The problem with this site is that it asks for two kinds of chemistry at once. Its surface carries aromatic rings and greasy side chains, Y16, Y23, L24, L31, Y32 and Y45, which are best covered by something equally water-shy. Threaded among them are acids, E26, E30 and D48, along with R20, H79 and polar backbone, and these lose water when covered and need something in return. The target is an AsnC family protein from Boseongicola, and the sequence shown may be one domain of it.

Target sequence: MKCVFVQIRCRPGKTYDVAREIYLREIVSELYSTSGDYDLMAKIYVPDEEDIGVYINDGLLDIPNIDRSLTTLTFKAIHSEGA

The binder was a minibinder of 94 residues, and this was the first parent sequence.

Starting binder sequence: SERILRIRVVLVGRDRAGREVVSDRVRELPYDPDERLHHQAKPIVVDGDLIPFTATFDARTGTVTVTPVSPFNAALLRRHPGVRVKSASAEIEN

Nothing here was measured: the structures are computed, and the binding labels rest on how good the interfaces in those predicted structures look. For the starting binder, the prediction found no reliable way to seat it on the target, so at first there were no contacts to reason from.

The first step combined R27Q and L29V on the binder's strand 2 with V69T in a loop. Together they were predicted to be neutral, and the parent sequence stayed as it was. R27Q removed a positive charge, L29V shortened a greasy side chain, and V69T swapped a methyl for a hydroxyl. The binder still had no trustworthy placement, so the contacts cannot say why nothing moved.

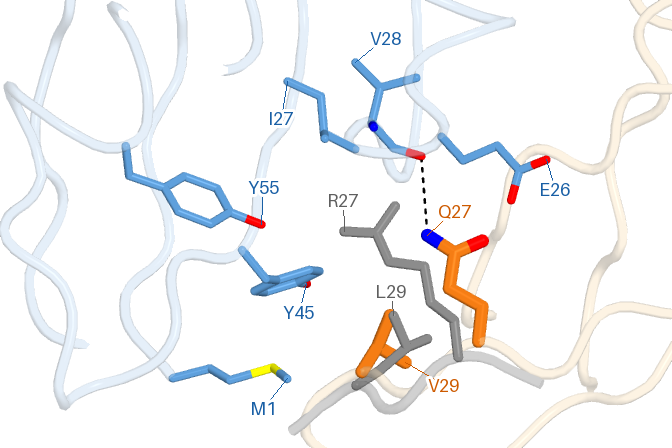
Binder substitutions R27Q and L29V near target residues M1, E26, I27, V28, Y45 and Y55, with the old side chains in gray, the new ones in orange and the target in blue. Each close-up shows one of several predicted models, with close polar atoms joined by dashes; a bond that most other predictions lack is treated as absent in the text.

In the next step, L29Y and P30F put two aromatic rings side by side on strand 2, and P52G stripped the side chain from a position on strand 4. The trio was computed to be unfavorable, by a plain margin, and was dropped. Glycine can loosen a strand, which may have contributed, but without a dependable pose no single substitution can be blamed.

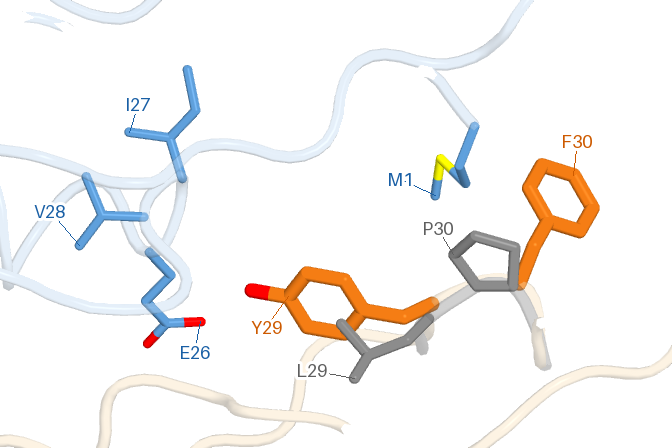
Binder substitutions L29Y and P30F near target residues M1, E26, I27 and V28, with the old binder laid onto the new pose.

Then came Q40N and P43H on strand 3, together with P52Y on strand 4. This step was predicted to be neutral, so the parent sequence did not change. Q40N kept the amide but shortened its reach, while P43H and P52Y replaced prolines with larger rings. The binder remained without a settled position on the target, and the result has no structural explanation.

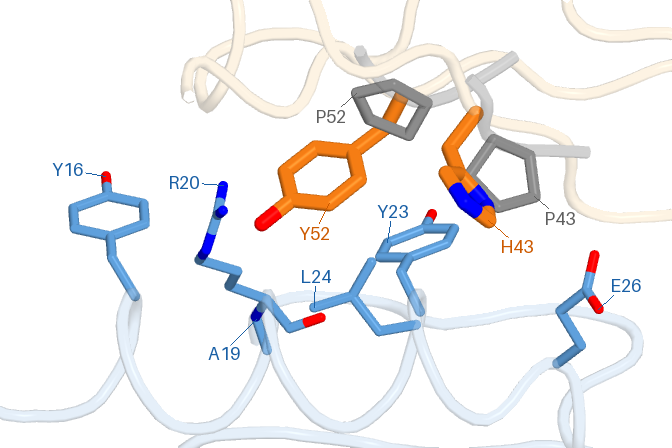
Binder substitutions P43H and P52Y near target residues Y16, A19, R20, Y23, L24 and E26.

Q40E was tried alone. It, too, was computed to be neutral, and it was not kept. The substitution exchanged an uncharged amide for a negative charge of similar size. On a surface with several acids one might worry about repulsion, but no credible contact was available to test that worry.

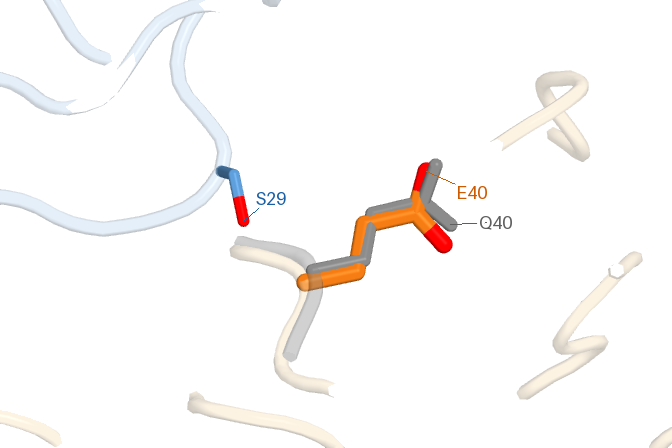
Binder substitution Q40E near target residue S29.

The following step paired S23K on strand 2 with P52V on strand 4. The pair was predicted to be strongly beneficial, and both substitutions were carried forward. Now the binder had contacts to read: K23 formed a salt bridge with the target's E26, and V52 lay against the ring of the target's Y23. Opposite charges in one place and greasy contact in the other plausibly helped, though this step cannot divide the credit between them.

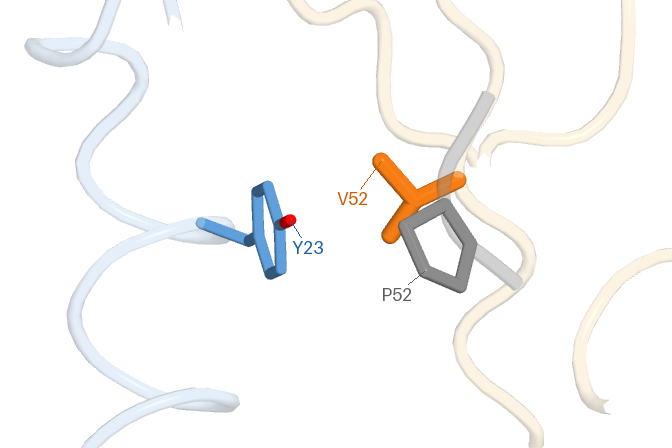
Binder substitution P52V near target residue Y23.

H39R, on strand 3, was tested on that new parent sequence. It was computed to be favorable, a plain gain, and R39 was kept. Before the change, H39 lay against the target's E30, and its backbone hydrogen-bonded to S29. R39 kept the contact with E30 but not that hydrogen bond, while the binder's R25 came to rest against E26. A lasting positive charge near an acid is a reasonable explanation for the gain.

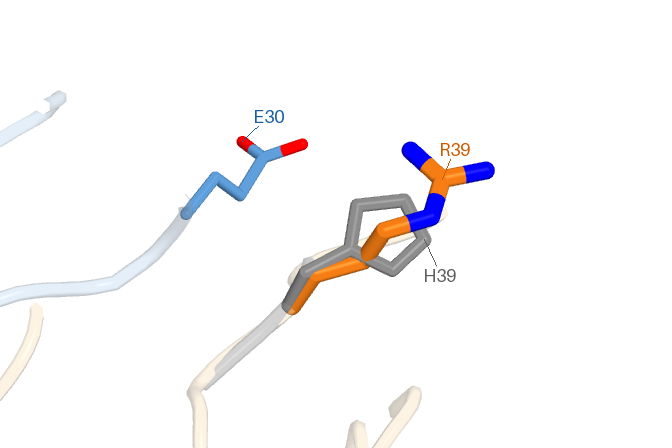
Binder substitution H39R near target residue E30.

L29Y now came back on its own. It was predicted to be strongly deleterious, and L29 stayed. L29 had been resting against the target's Y45; Y29 still touched Y45 and reached S29 as well. Elsewhere, however, the binder's R27 lost its side-chain hydrogen bond to the backbone of V28, E28 lost contact with M1, and L50 lost contact with L24. Tyrosine is bulkier than leucine and carries a polar hydroxyl, so it may have fitted this spot poorly.

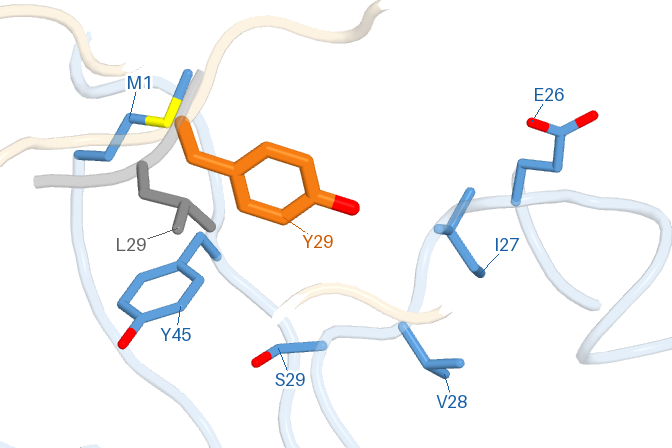
Binder substitution L29Y near target residues M1, E26, I27, V28, S29 and Y45.

The next substitution was K42F, on strand 3. It was computed to be favorable, again by a plain margin, and F42 joined the parent sequence. Neither the lysine nor the phenylalanine held a steady contact with the target. Around them, Q40 gained a side-chain hydrogen bond to the backbone of V28 and contact with S29, while R27 lost its contact with E26 and its bond to V28's backbone, and E28 let go of M1. These shifts point both ways, so the gain is not explained by the contacts.

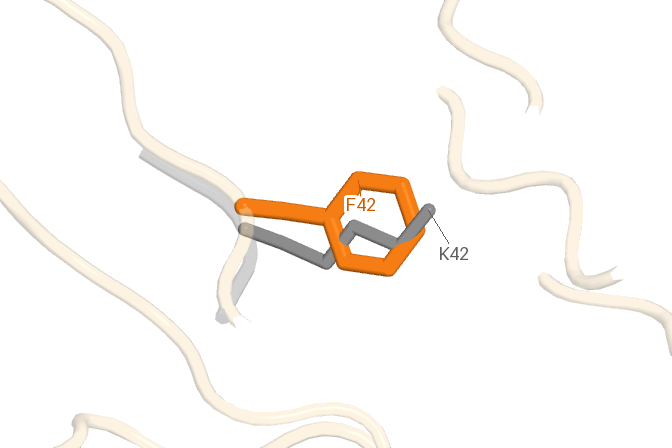
Binder substitution K42F, with no target residue close enough to be drawn.

K23E, R27I and R39N were then made together. The set was predicted to be strongly deleterious, and all of it was discarded. K23 had paired with the target's E26; E23 had no steady partner. R27 had used its side chain to hydrogen-bond to E26's backbone, and I27 could not. N39 did gain a hydrogen bond to E30, as well as one from its own backbone to S29. The likeliest common thread is the loss of positive charge facing an acidic patch, but the step does not separate the three.

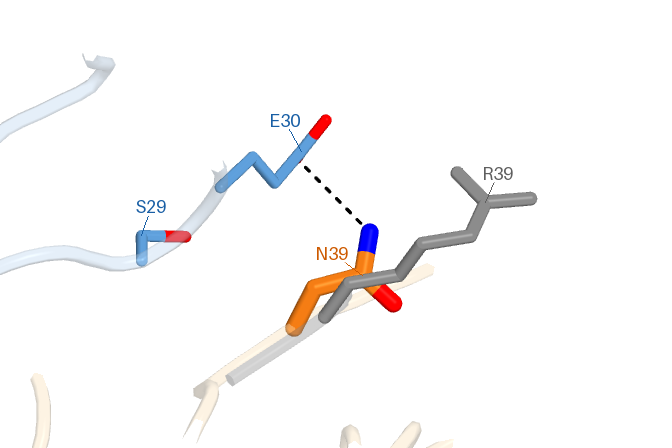
Binder substitution R39N near target residues S29 and E30.

P30Y followed, at the end of strand 2. By itself it was computed to be unfavorable, a plain loss, and P30 stayed. Both the proline and the tyrosine lay against the target's M1 and Y45. The binder's I4 even gained contact with M1, and Q40 a hydrogen bond to S29. The listed contacts therefore do not explain the loss; the rigidity that proline gives a chain may have mattered.

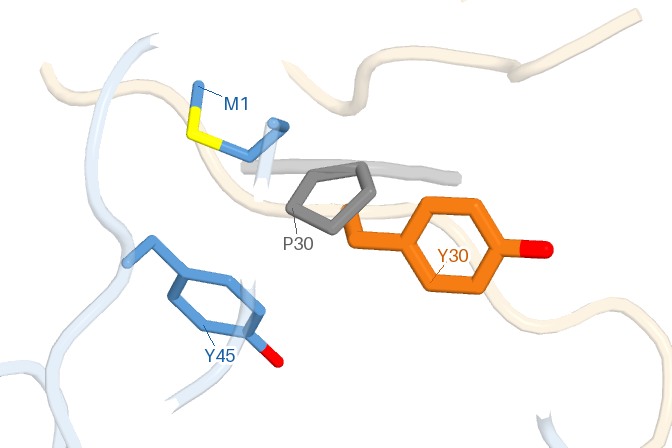
Binder substitution P30Y near target residues M1 and Y45.

P43F, on strand 3, was tested alone. It was predicted to be neutral, and the parent sequence kept its proline. P43 had touched the target's Y23 and E26; F43 touched both and added L24. A larger ring gave broader greasy contact, yet that was not enough to shift the prediction.

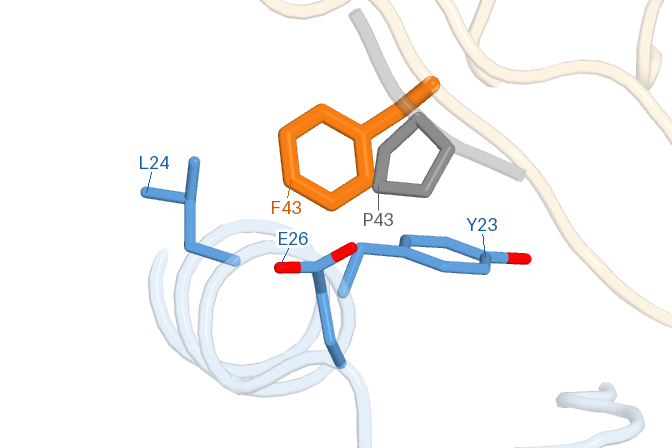
Binder substitution P43F near target residues Y23, L24 and E26.

E28R reversed a charge on strand 2. It was computed to be neutral, and E28 remained. Both side chains only grazed the target's M1, and the binder's E2 lost its contact with that same residue. A charge with so little to touch probably has little influence, whichever its sign.

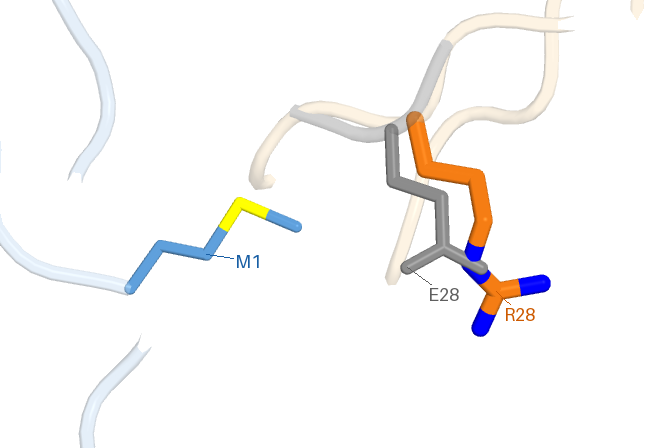
Binder substitution E28R near target residue M1.

Next, L29I on strand 2 was combined with A41Y on strand 3. The pair was predicted to be strongly deleterious, and neither was kept. I29 still met the target's Y45. Y41 kept A41's contact with Y23 and its backbone-to-backbone hydrogen bond with S29, while also covering S29, E30 and L31. The binder's E35 gained a hydrogen bond to H79. On contacts alone this should have looked better, so the loss is unexplained, and it cannot be assigned to either substitution.

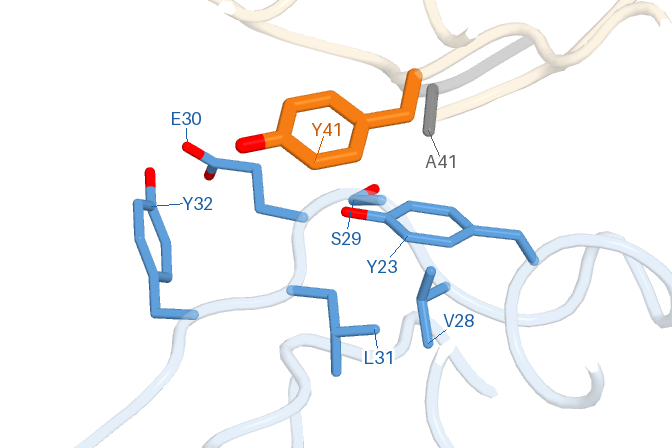
Binder substitution A41Y near target residues Y23, V28, S29, E30, L31 and Y32.

R27L and A41P were the next pair. Together they were computed to be strongly unfavorable, and the parent sequence held. With them in place, the binder no longer had a reliable placement on the target. R27's hydrogen bond to the backbone of E26 and A41's backbone pairing with S29 could no longer be counted on. Proline lacks the backbone N–H that strands commonly use for pairing, which may be part of the reason, but R27L changed at the same time.

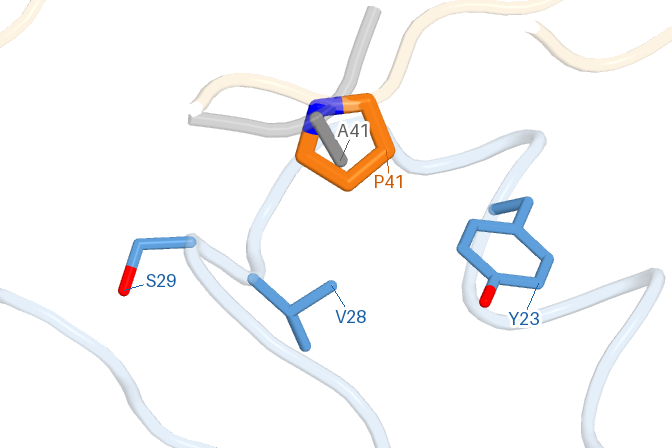
Binder substitution A41P near target residues Y23, V28 and S29.

At position 43, P43Y was tried alone. It was predicted to be neutral, so P43 stayed. Y43 touched the target's Y23, L24 and E26, and its side chain hydrogen-bonded to the backbone of L24. Elsewhere R27 met E26, E35 hydrogen-bonded to H79 and F72 met A19, while E2 lost M1. An aromatic ring was evidently tolerated here, but the extra contacts bought no predicted improvement.

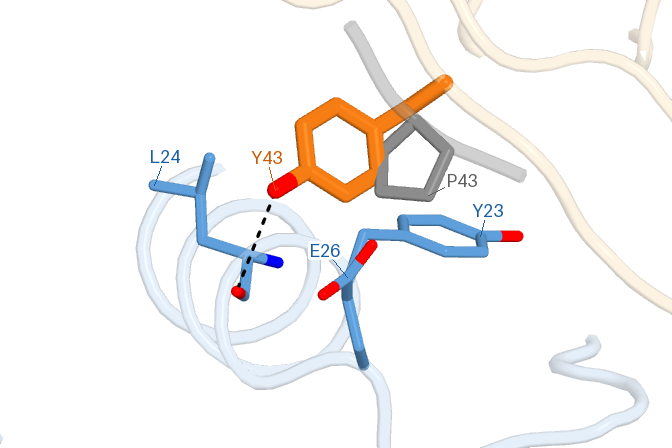
Binder substitution P43Y near target residues Y23, L24 and E26.

The next step joined A41F and P43F on strand 3 with N73S on the binder's helix. The set was computed to be favorable, by a plain margin, and all three substitutions were carried forward. F41 kept the backbone pairing with S29 and spread from Y23 onto E30, L31 and Y32. F43 covered Y23, L24 and E26, while position 73 had no steady target contact before or after. Since P43F alone had been neutral, greasy cover from F41 is the likelier source of the gain, though N73S or cooperation among the three cannot be excluded.

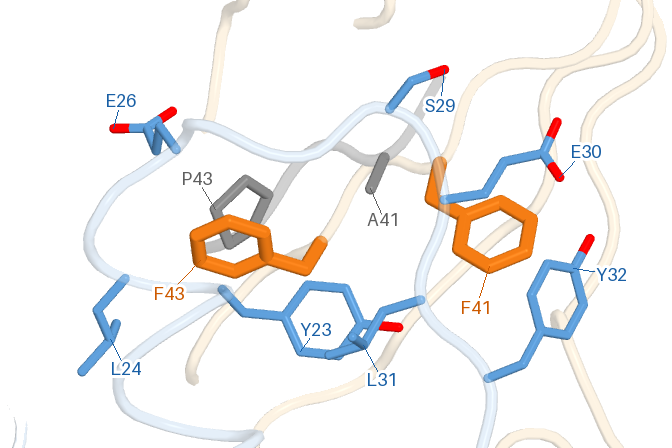
Binder substitutions A41F and P43F near target residues Y23, L24, E26, S29, E30, L31 and Y32.

On that parent sequence, E2M, R27S and F41Y were combined. They were predicted to be strongly deleterious, and none was retained. E2's side chain had hydrogen-bonded to M1's backbone, although it also sat near the like-charged D48; M2 had no steady contact. S27 lost R27's hydrogen bond to the backbone of V28. Y41 kept its pairing with S29 but no longer touched Y32. Lost polar contacts may account for some of the damage, but the shares are unknown.

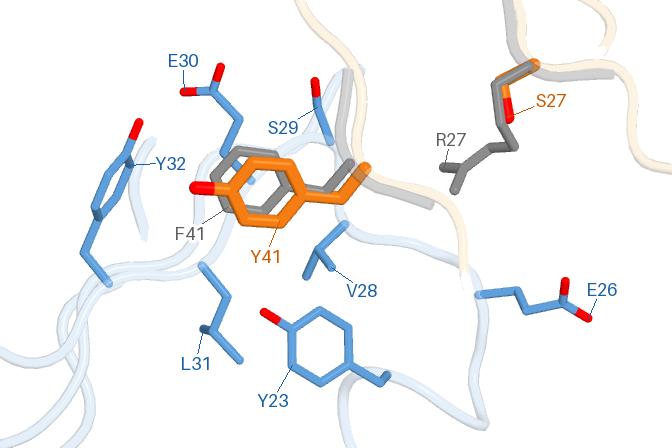
Binder substitutions F41Y and R27S near target residues Y23, E26, V28, S29, E30, L31 and Y32.

R39N was then made alone. It was computed to be strongly unfavorable, and R39 stayed. Both side chains made only glancing contact with the target's S29 and E30. Around them, F41 lost its backbone pairing with S29 and its contact with Y32, and Q40 lost its hydrogen bond to S29's backbone, while R27 gained contacts with E26. Asparagine has no charge to set against E30, which may be why so light a contact mattered.

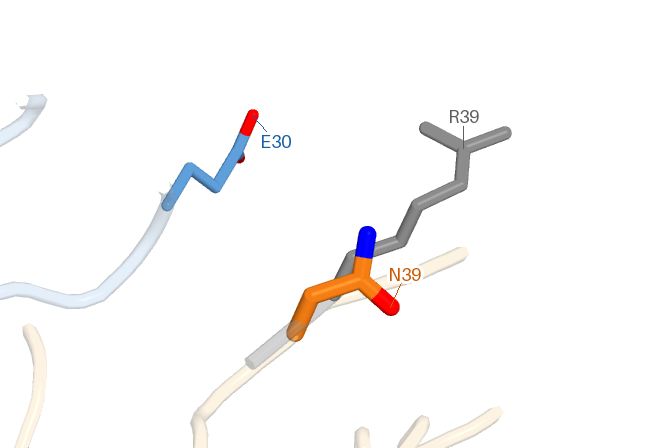
Binder substitution R39N near target residue E30.

K23I on strand 2 and V52G on strand 4 went in together. The pair was predicted to be strongly deleterious, and both were rejected. I23 could not keep the salt bridge with the target's E26, and G52 had no side chain to lay against Y23. F41 also lost its contact with E30. Losing a charge pair and a greasy contact is a plausible cause, but the two losses were not separated.

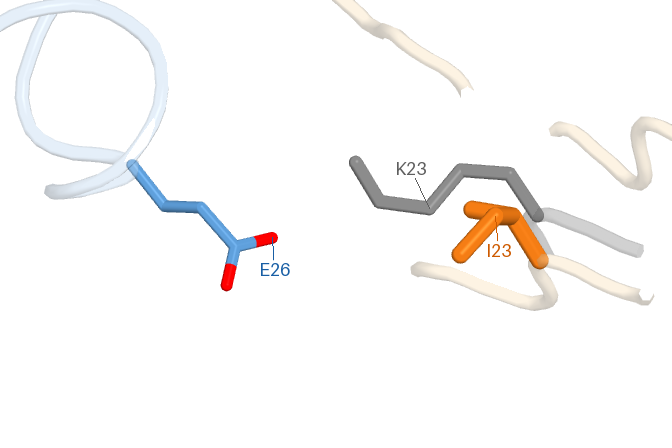
Binder substitution K23I near target residue E26.

That was the end of the series. The best design was the parent sequence that had gained A41F, P43F and N73S, on top of S23K, P52V, H39R and K42F. It was predicted to be far better than the starting binder, with a confidently modelled interface.

Final binder sequence: SERILRIRVVLVGRDRAGREVVKDRVRELPYDPDERLHRQFFFIVVDGDLIVFTATFDARTGTVTVTPVSPFSAALLRRHPGVRVKSASAEIEN

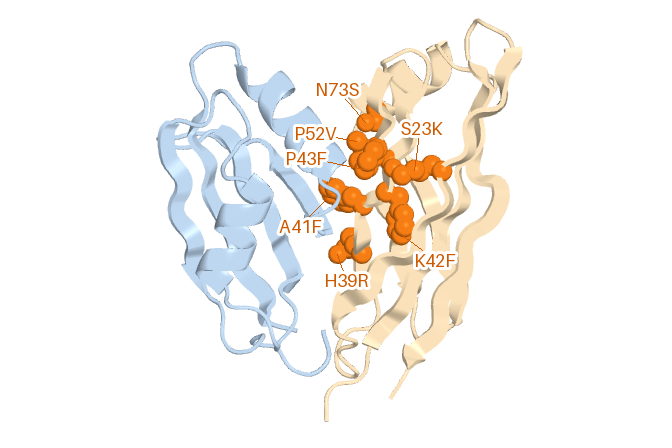
The whole final complex, with the target in pale blue, the binder in pale orange and the side chains that differ from the start as orange spheres.

So what does this target want from a binder? The predictions favor positive charge facing its acids. K23 and R25 both form salt bridges with E26, and R39 lies near E30. The case for R39 is the firmest: arginine improved on histidine, and asparagine alone cost a great deal. K23 came in with V52 and was only ever replaced in company, so its own share is uncertain, and R25 was never varied. R27 offers a side-chain hydrogen bond to the target's backbone; isoleucine, leucine and serine there all appeared in strongly deleterious sets, but never alone.

The predictions also favor greasy cover for the rings. F41 spreads over Y23, L31 and Y32 while its backbone pairs with S29, so this position seems to want a flat, water-shy side chain on an intact strand. Tyrosine and proline there came only in losing combinations. V52 and L50 cover Y23, and glycine at 52 fared badly in both sets that included it. L29 meets Y45, and tyrosine in its place was strongly deleterious by itself. P30 is best left alone, since tyrosine was a plain loss there. Position 43 is forgiving: phenylalanine and tyrosine were each neutral when tested singly.

At the edge, D32 and E35 hydrogen-bond to H79, and Q40 does the same with S29. E2 bonds to M1's backbone but sits uneasily near D48, so a side chain without the negative charge might be worth testing alone. F42 helped without touching the target, a reminder that contacts do not explain everything. What the predictions advise against is removing positive charge beside E26 and E30, or placing a tyrosine at 29 simply because it can reach more of the surface.